The target is holo-[acyl-carrier-protein] synthase from Sphingobacteriaceae, the enzyme that activates acyl carrier protein by attaching its phosphopantetheine arm. The site lies mainly on β-strands, which present a mixture of hydrophobic side chains, serines and aspartates.

Target sequence: MMKNDILNIPDGLIIQGHTHVGNDLVFIPDFQKSLTEDFKRKVYTSNELAYCERFDDSIIRYASTWAAKEAVYKALKQFDPSAISWKKIEISREKIAGKPAAIIHGQKLNYTISLSISHDGEYAWAIALLMPGI

The starting design is a helical minibinder of 79 residues: SDEEAIRALVRRYEEREGVEFSPSDTEYIVRTVQQVVDDLKSRGVDLSRLPARVVYRQLTNIIGMVADDLRRDQAAANQ

Predicted starting complex, target first:
């Protein structure tokens, strides 16, 4: 596939395997002031709400989920300027693998999304890599 | 400089993980980490004011994520 697709035609046939990186750093005390019920309703999926509310320290989970959504968004916007709602960028945390994952709903993009989320009491920091898949 | 610090992190990652990146993979990793650092600075973030352990942990995680993606791409190309 890759070797046989090196012939390029202008406009829409350029095959590029570029990694797009996005990141976001959230100061949790300031974020907490923004975390209203209206913000929760507009930003988070029902799965994300359920995940975050399972924890006594839910503010950290909301902040880290927001940072992850922002990181994915910023990486996506490097090549796709179209509007997308925050709910279409869903952050999933599967306990089995222990790694967070991102799902972009309503798009048939062939990207592998790698995600790293870290927090220290006051900060949540997420980094997303969007790589073309096979 | 930031580049010198980033290269030191890459070397530390190599020592810790027992791996050795090719020169081209090293340059790609350094460039990717630099892009994150530059993006934060363009927004007015002063990395020296963040907790050092968070900065080093997250930058090291970028190195690992890029390294994993490079290994994945190489495996796919060889098939």
């Amino acid at each position: 596939m890759m070797k046989n697709d090196i012939l390029n035609i202008p406009d829409g046939l350029i095959i590029q395997g570029h990694t797009h990186v996005g990141n976001d750093l959230v100061f949790i005390p300031d974020f907490q002031k923004s975390l209203t019920e209206d913000f929760k309703r507009k930003v988070y999926t029902s799965n994300e709400l359920a995940y975050c509310e399972r924890f006594d320290d839910s503010i950290i989970r909301y902040a880290s989920t927001w940072a992850a959504k922002e990181a994915v968004y910023k990486a996506l916007k490097q090549f796709d300027p179209s509007a997308i709602s925050w709910k279409k960028i869903e952050i999933s945390r599967e306990k089995i693998a222990g790694k967070p994952a991102a799902i972009i709903h309503g798009q048939k993009l062939n990207y592998t999304i790698s995600l790293s989320i870290s927090h220290d009491g006051e900060y949540a920091w997420a980094i997303a890599l969007l790589m073309p898949g096979i | 400089s930031d580049e010198e610090a980033i290269r030191a992190l890459v070397r530390r990652y190599e020592e810790r993980e027992g791996v050795e990146f090719s020169p081209s993979d090293t340059e790609y990793i350094v460039r990717t980490v630099q892009q994150v650092v530059d993006d934060l600075k363009s927004r007015g973030v002063d990395l020296s004011r963040l907790p050092a352990r968070v900065v080093y942990r997250q930058l090291t995680n970028i190195i690992g994520m890029v390294a994993d993606d490079l290994r994945r791409d190489q495996a796919a190309a060889n098939q």

The binder's second helix runs past target residues T19, V21, N23 and D24. A loop follows, touching target L25 and Y123, and the third helix lies across the target strands bearing S114 to D120 and W125 to M131.

All structures and outcomes here are computed predictions, with no affinity measurements behind them. Each candidate makes one substitution in the incumbent, the best design so far, and is compared with it.

## Candidate 1: Q35G

Q35G, in the second helix, is predicted to be harmless. Glutamine rests against target V21, whereas glycine makes no lasting contact. Binder V36 also loses touch with V21, while binder R72 picks up target T112. The glutamine's contact appears dispensable, but removing it brings no advantage, so the starting design remains the incumbent.

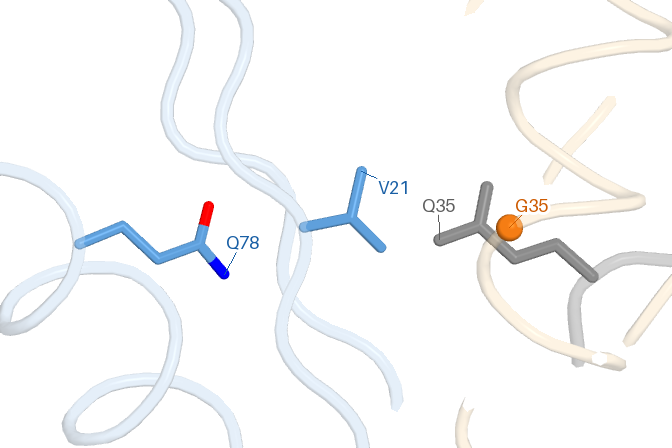
Q35G is shown near target V21 and Q78, with the old side chain in gray, the new residue in orange and the target's residues in blue. Throughout, dashed lines are the polar contacts of just the one model drawn; only those that persist from model to model count as bonds in the text.

## Candidate 2: M65V

M65V, in the third helix, ranks about level with the incumbent. The long methionine reaches target S114, L115, S116 and L129, and the shorter valine keeps only L129. That hydrophobic contact may be enough here, with methionine's extra reach adding little. The incumbent stays.

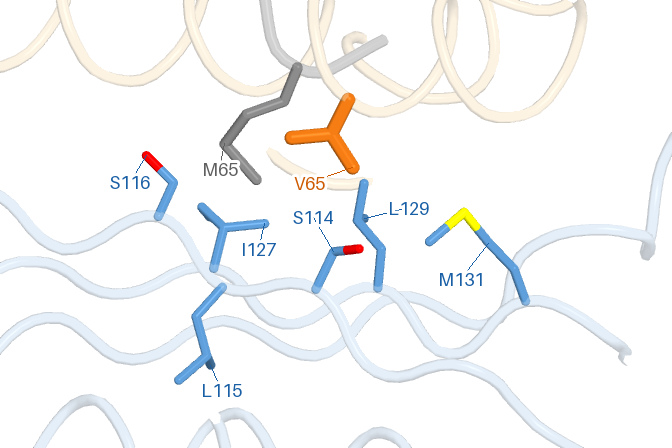
M65V is shown with target S114, L115, S116, I127, L129 and M131.

## Candidate 3: D69P

The calculation neither favors nor disfavors D69P. Aspartate and proline both lie against target M131. Proline usually disturbs a helix because it lacks a backbone amide hydrogen, but this position is late in the third helix, where a distortion may matter less. The substitution is not kept.

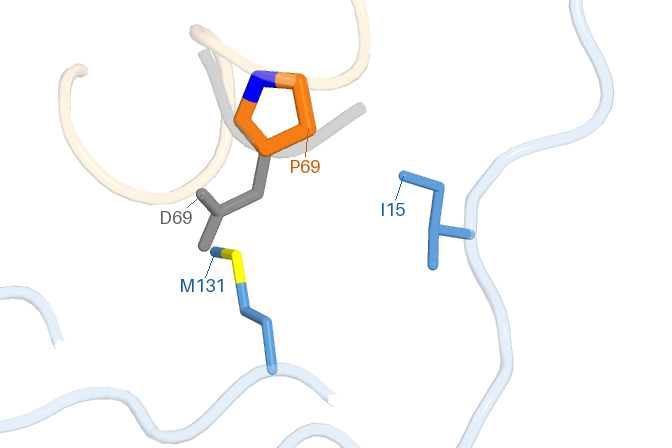
D69P is shown near target I15 and M131, with the old binder laid onto the new pose.

## Candidate 4: Q35I

Q35I is expected to leave affinity about where it was. Isoleucine touches target V21, as glutamine does. Pairing a hydrophobic side chain with valine is chemically reasonable, yet it reaches no new partner, and the incumbent keeps Q35.

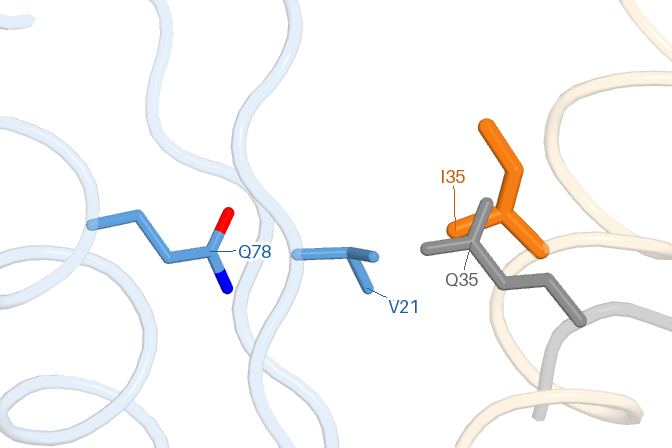
Q35I is shown beside target V21 and Q78.

## Candidate 5: V55L

With V55L, early in the third helix, the ranking hardly moves. Both valine and leucine sit against target W125. Either aliphatic side chain seems to suit the broad tryptophan ring, and the extra carbon finds nothing further to touch. V55 is retained.

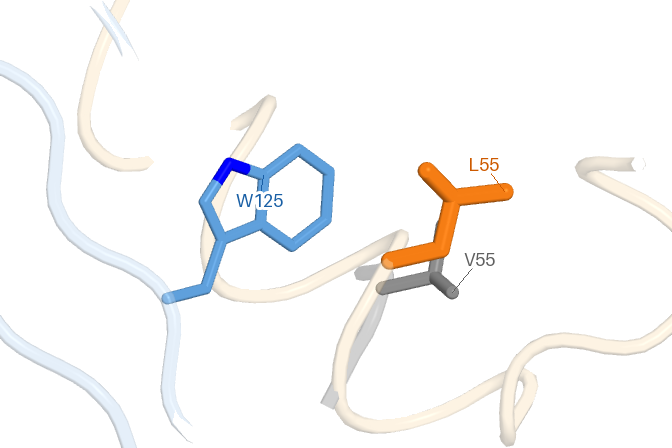
V55L is shown against target W125.

## Candidate 6: Q58R

Q58R is predicted to be harmful. In the incumbent, this third-helix glutamine hydrogen bonds to the backbone of target S116 and W125 and to the S116 side chain, while lying against W125 and I127. With arginine, the calculation cannot place the binder reliably, so there are no trustworthy new contacts to read. A plausible inference is that a longer, charged side chain fits poorly so close to the strands. It is set aside.

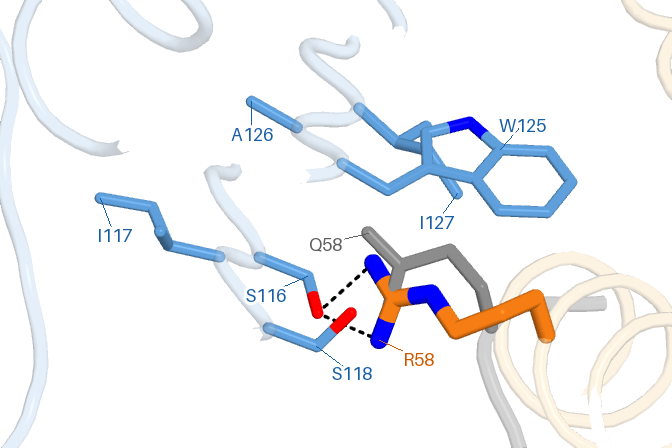
Q58R is shown among target S116, I117, S118, W125, A126 and I127.

## Candidate 7: R72A

Trimming the third helix's surface with R72A is predicted to be harmless. Arginine only grazes target S114, and alanine has no persistent partner. There appears to be little to lose at this position, and the incumbent is unchanged.

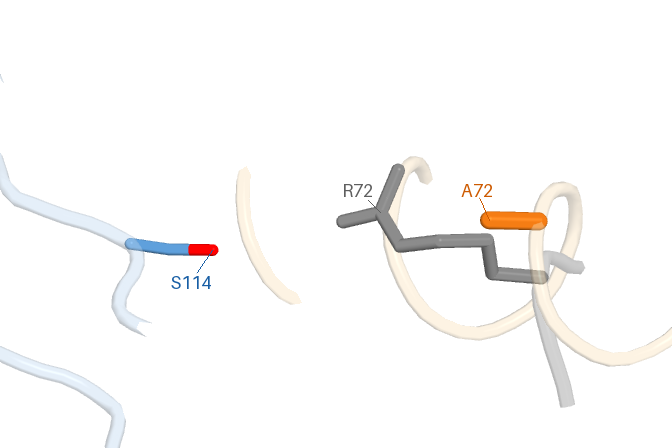
R72A is shown near target S114.

## Candidate 8: A76M

A76M ranks neither better nor worse. Near the end of the third helix, alanine scarcely reaches target I134, while methionine settles against it. Binder R57 also gains a hydrogen bond to the backbone of target H119. Added contacts do not always raise a design's rank, and here I134 is the target's last residue, perhaps too mobile to offer much support. A76 stays.

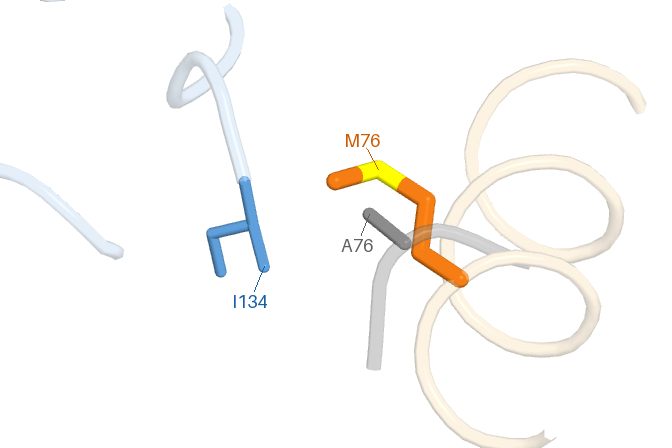
A76M is shown beside target I134.

## Candidate 9: Q35H

No real change in affinity is expected from Q35H. The histidine ring takes over glutamine's contact with target V21. As with glycine and isoleucine, the shape of the residue seems to matter little, and the incumbent stands.

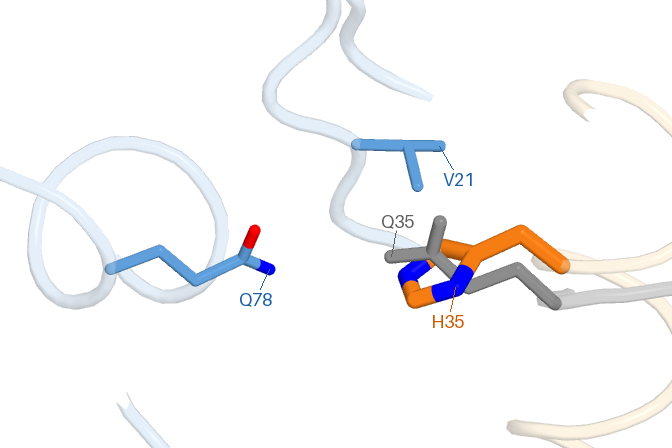
Q35H is shown with target V21 and Q78.

## Candidate 10: A76S

The calculation is indifferent to A76S. Alanine's faint contact with target I134 gives way to a serine that makes no consistent contact. Taken with A76M, this suggests that position 76 contributes little whether it reaches the target or not. Serine is not carried forward.

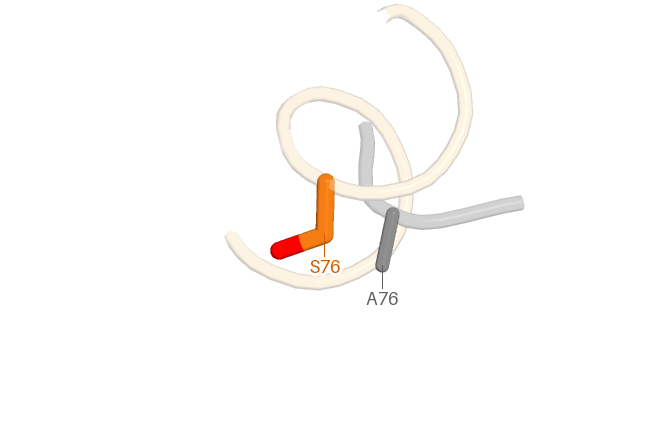
A76S is shown with the old binder laid onto the new pose and no target residue close enough to draw.

## Candidate 11: D39Q

D39Q, in the second helix, is predicted to be neutral. Glutamine preserves aspartate's hydrogen bond to target N23 and adds one to the backbone of target V21, while binder R43 gains one to the backbone of target L25. Polar groups give up bonds to water when they pair with each other, which may explain the lack of net benefit. The incumbent keeps D39.

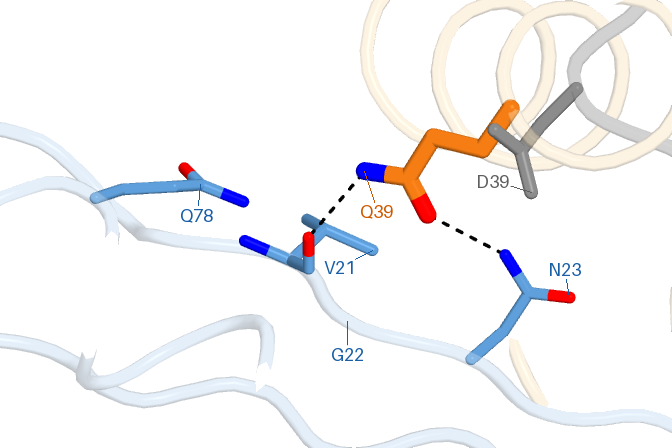
D39Q is shown near target V21, G22, N23 and Q78.

## Candidate 12: Q35E

Q35E ranks about the same as the incumbent and is not adopted. Glutamate resembles glutamine in shape and keeps the contact with target V21 despite its negative charge. Position 35 has now accepted tiny, hydrophobic, aromatic and acidic residues, as one might expect at the rim of an interface.

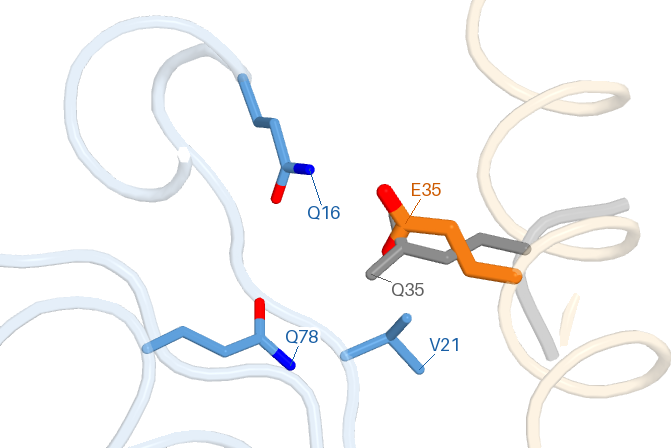
Q35E is shown with target Q16, V21 and Q78.

## Candidate 13: Q58A

Q58A is predicted to be harmless. Alanine gives up all of glutamine's hydrogen bonds to target S116 and W125, along with its contact with I127, and only leans on W125. The polar network therefore seems to bring little net benefit. This suggests that Q58R suffers from what arginine introduces, bulk or charge, more than from the loss of glutamine. The starting design is still the incumbent.

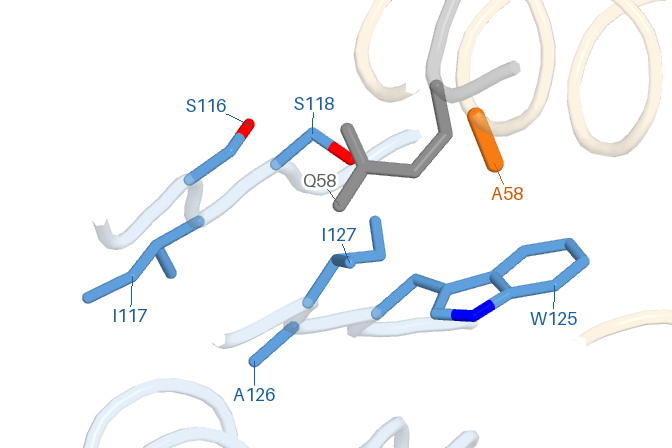
Q58A is shown among target S116, I117, S118, W125, A126 and I127.

## Candidate 14: V54L

V54L ranks far better and becomes the incumbent. Near the start of the third helix, valine touches only target D120. Leucine keeps that contact and extends to target S118, H119 and W125, while P51 in the binder's loop comes to rest on D120.

Leucine is longer than valine and branches farther from the backbone, so it probably fills space between the strand and the tryptophan that valine leaves open, shielding nonpolar surface from water. Compare V55L, where the same substitution one position away reaches no new partner and leaves the rank unchanged.

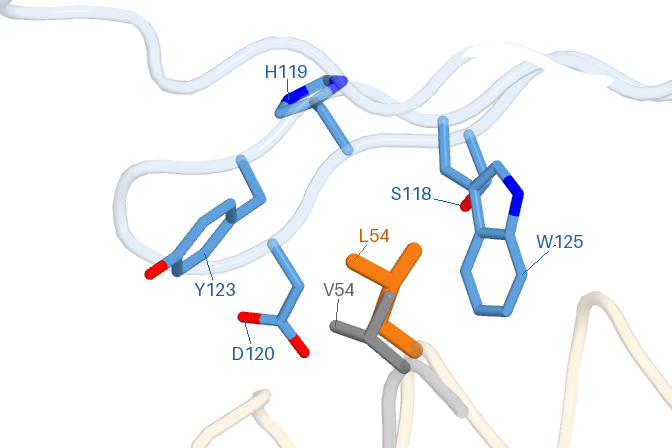
V54L is shown with target S118, H119, D120, Y123 and W125.

## Candidate 15: P51K

Made in the design carrying L54, P51K is expected to reduce affinity. The loop proline lies against target D120 and Y123. Lysine retains only D120, and forms no salt bridge with it despite the opposite charge. Binder Y28 gains a hydrogen bond to the backbone of target T19 and binder L50 reaches target W125, but these do not make up the difference. The cost may come from losing proline's fit against tyrosine, its stiffening of the loop, or both. P51 stays.

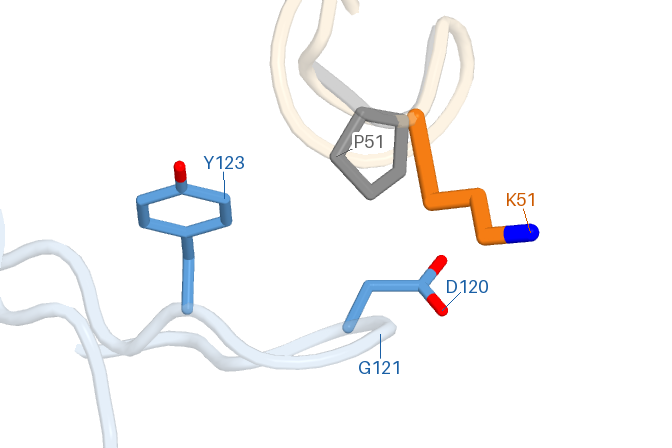
P51K is shown near target D120, G121 and Y123.

## Candidate 16: I62L

The calculation favors I62L, which joins V54L in the incumbent. In the middle of the third helix, isoleucine touches target I127, whereas leucine spans both I127 and L129. Binder Q58 loses its own contact with I127. Because isoleucine and leucine are isomers, the gain probably comes from shape, with the shifted branch covering this hydrophobic patch more effectively.

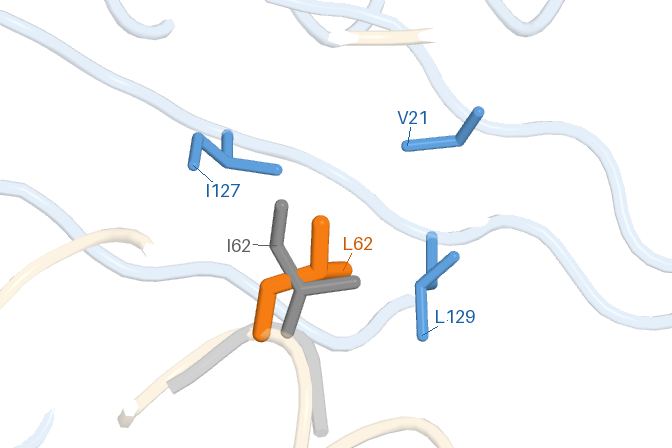
I62L is shown with target V21, I127 and L129.

## Candidate 17: V45W

V45W leaves the ranking essentially unchanged. This loop valine touches target L25, and tryptophan reaches target Y123 as well. Binder L40 also gains a contact with L25, but binder R43 loses its salt bridge to target D24. The gains and the loss may offset each other, and the incumbent keeps V45.

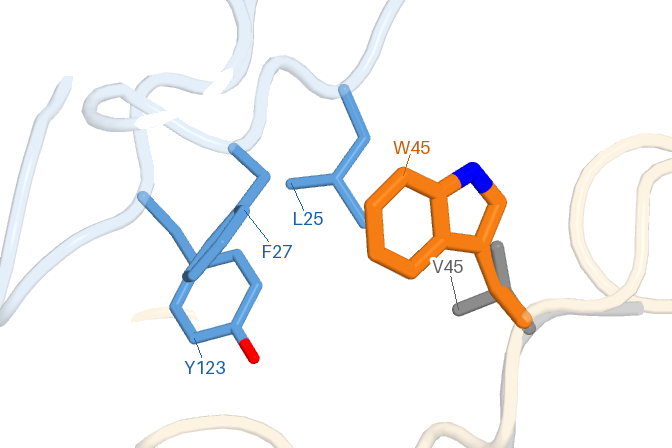
V45W is shown beside target L25, F27 and Y123.

## Candidate 18: A5D

A5D, in the first helix, is predicted to be harmless. Neither alanine nor aspartate maintains contact with the target, so the added charge presumably has little bearing on the interface. The incumbent stands.

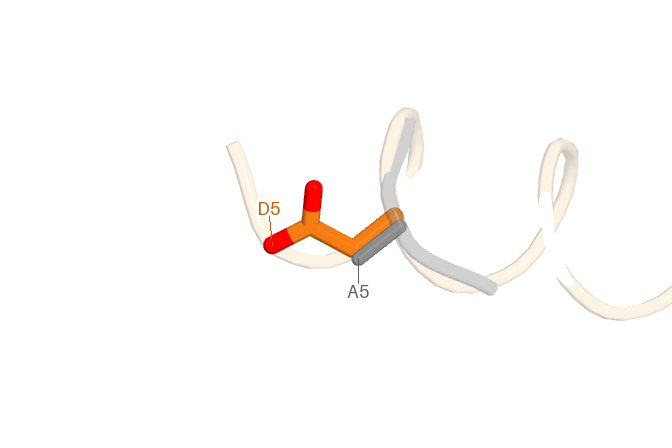
A5D is shown with no target residue near enough to be drawn.

## The resulting design

The best design overall carries V54L and I62L: SDEEAIRALVRRYEEREGVEFSPSDTEYIVRTVQQVVDDLKSRGVDLSRLPARLVYRQLTNLIGMVADDLRRDQAAANQ

It ranks far better than the start, and its interface is predicted with confidence.

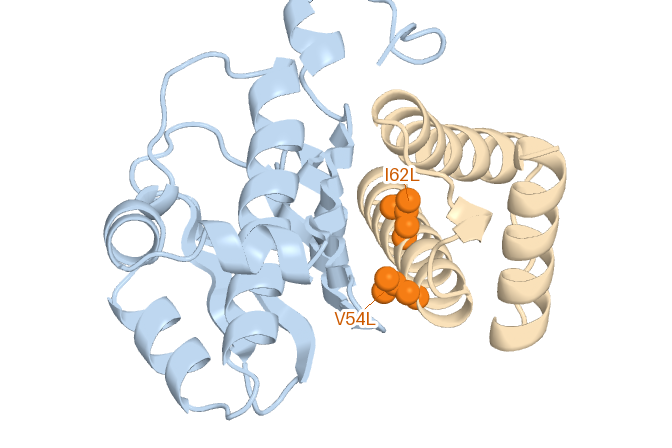
The whole final complex is shown with the target in pale blue, the binder in pale orange and the side chains changed by V54L and I62L as orange spheres.

The predictions favor a binder whose third helix lays well-fitted hydrophobic side chains on the target's strands. Leucine at binder position 54 gives the largest gain, reaching target S118, H119, D120 and W125. Leucine at 62 adds a further gain over target I127 and L129, and proline at 51, against target D120 and Y123, is preferred to lysine.

Around these positions, binder L40, V55 and L59 also touch target W125, and binder M65 and V66 meet target L129. Binder Y28, D39, R57 and N61 hydrogen bond to target T19, N23, S118 and S116, respectively, and binder R43 pairs with target D24. Most of these supporting positions are never varied, so their individual importance is unknown. Those that are varied accept glutamine at 39, leucine at 55 and valine at 65.

The calculation sees little difference among the residues tried at binder positions 5, 35, 45, 69, 72 and 76, even when contacts are added. It favors keeping leucine at 54 and 62 and proline at 51, allows either glutamine or alanine at 58, and argues for avoiding arginine at 58 and lysine at 51.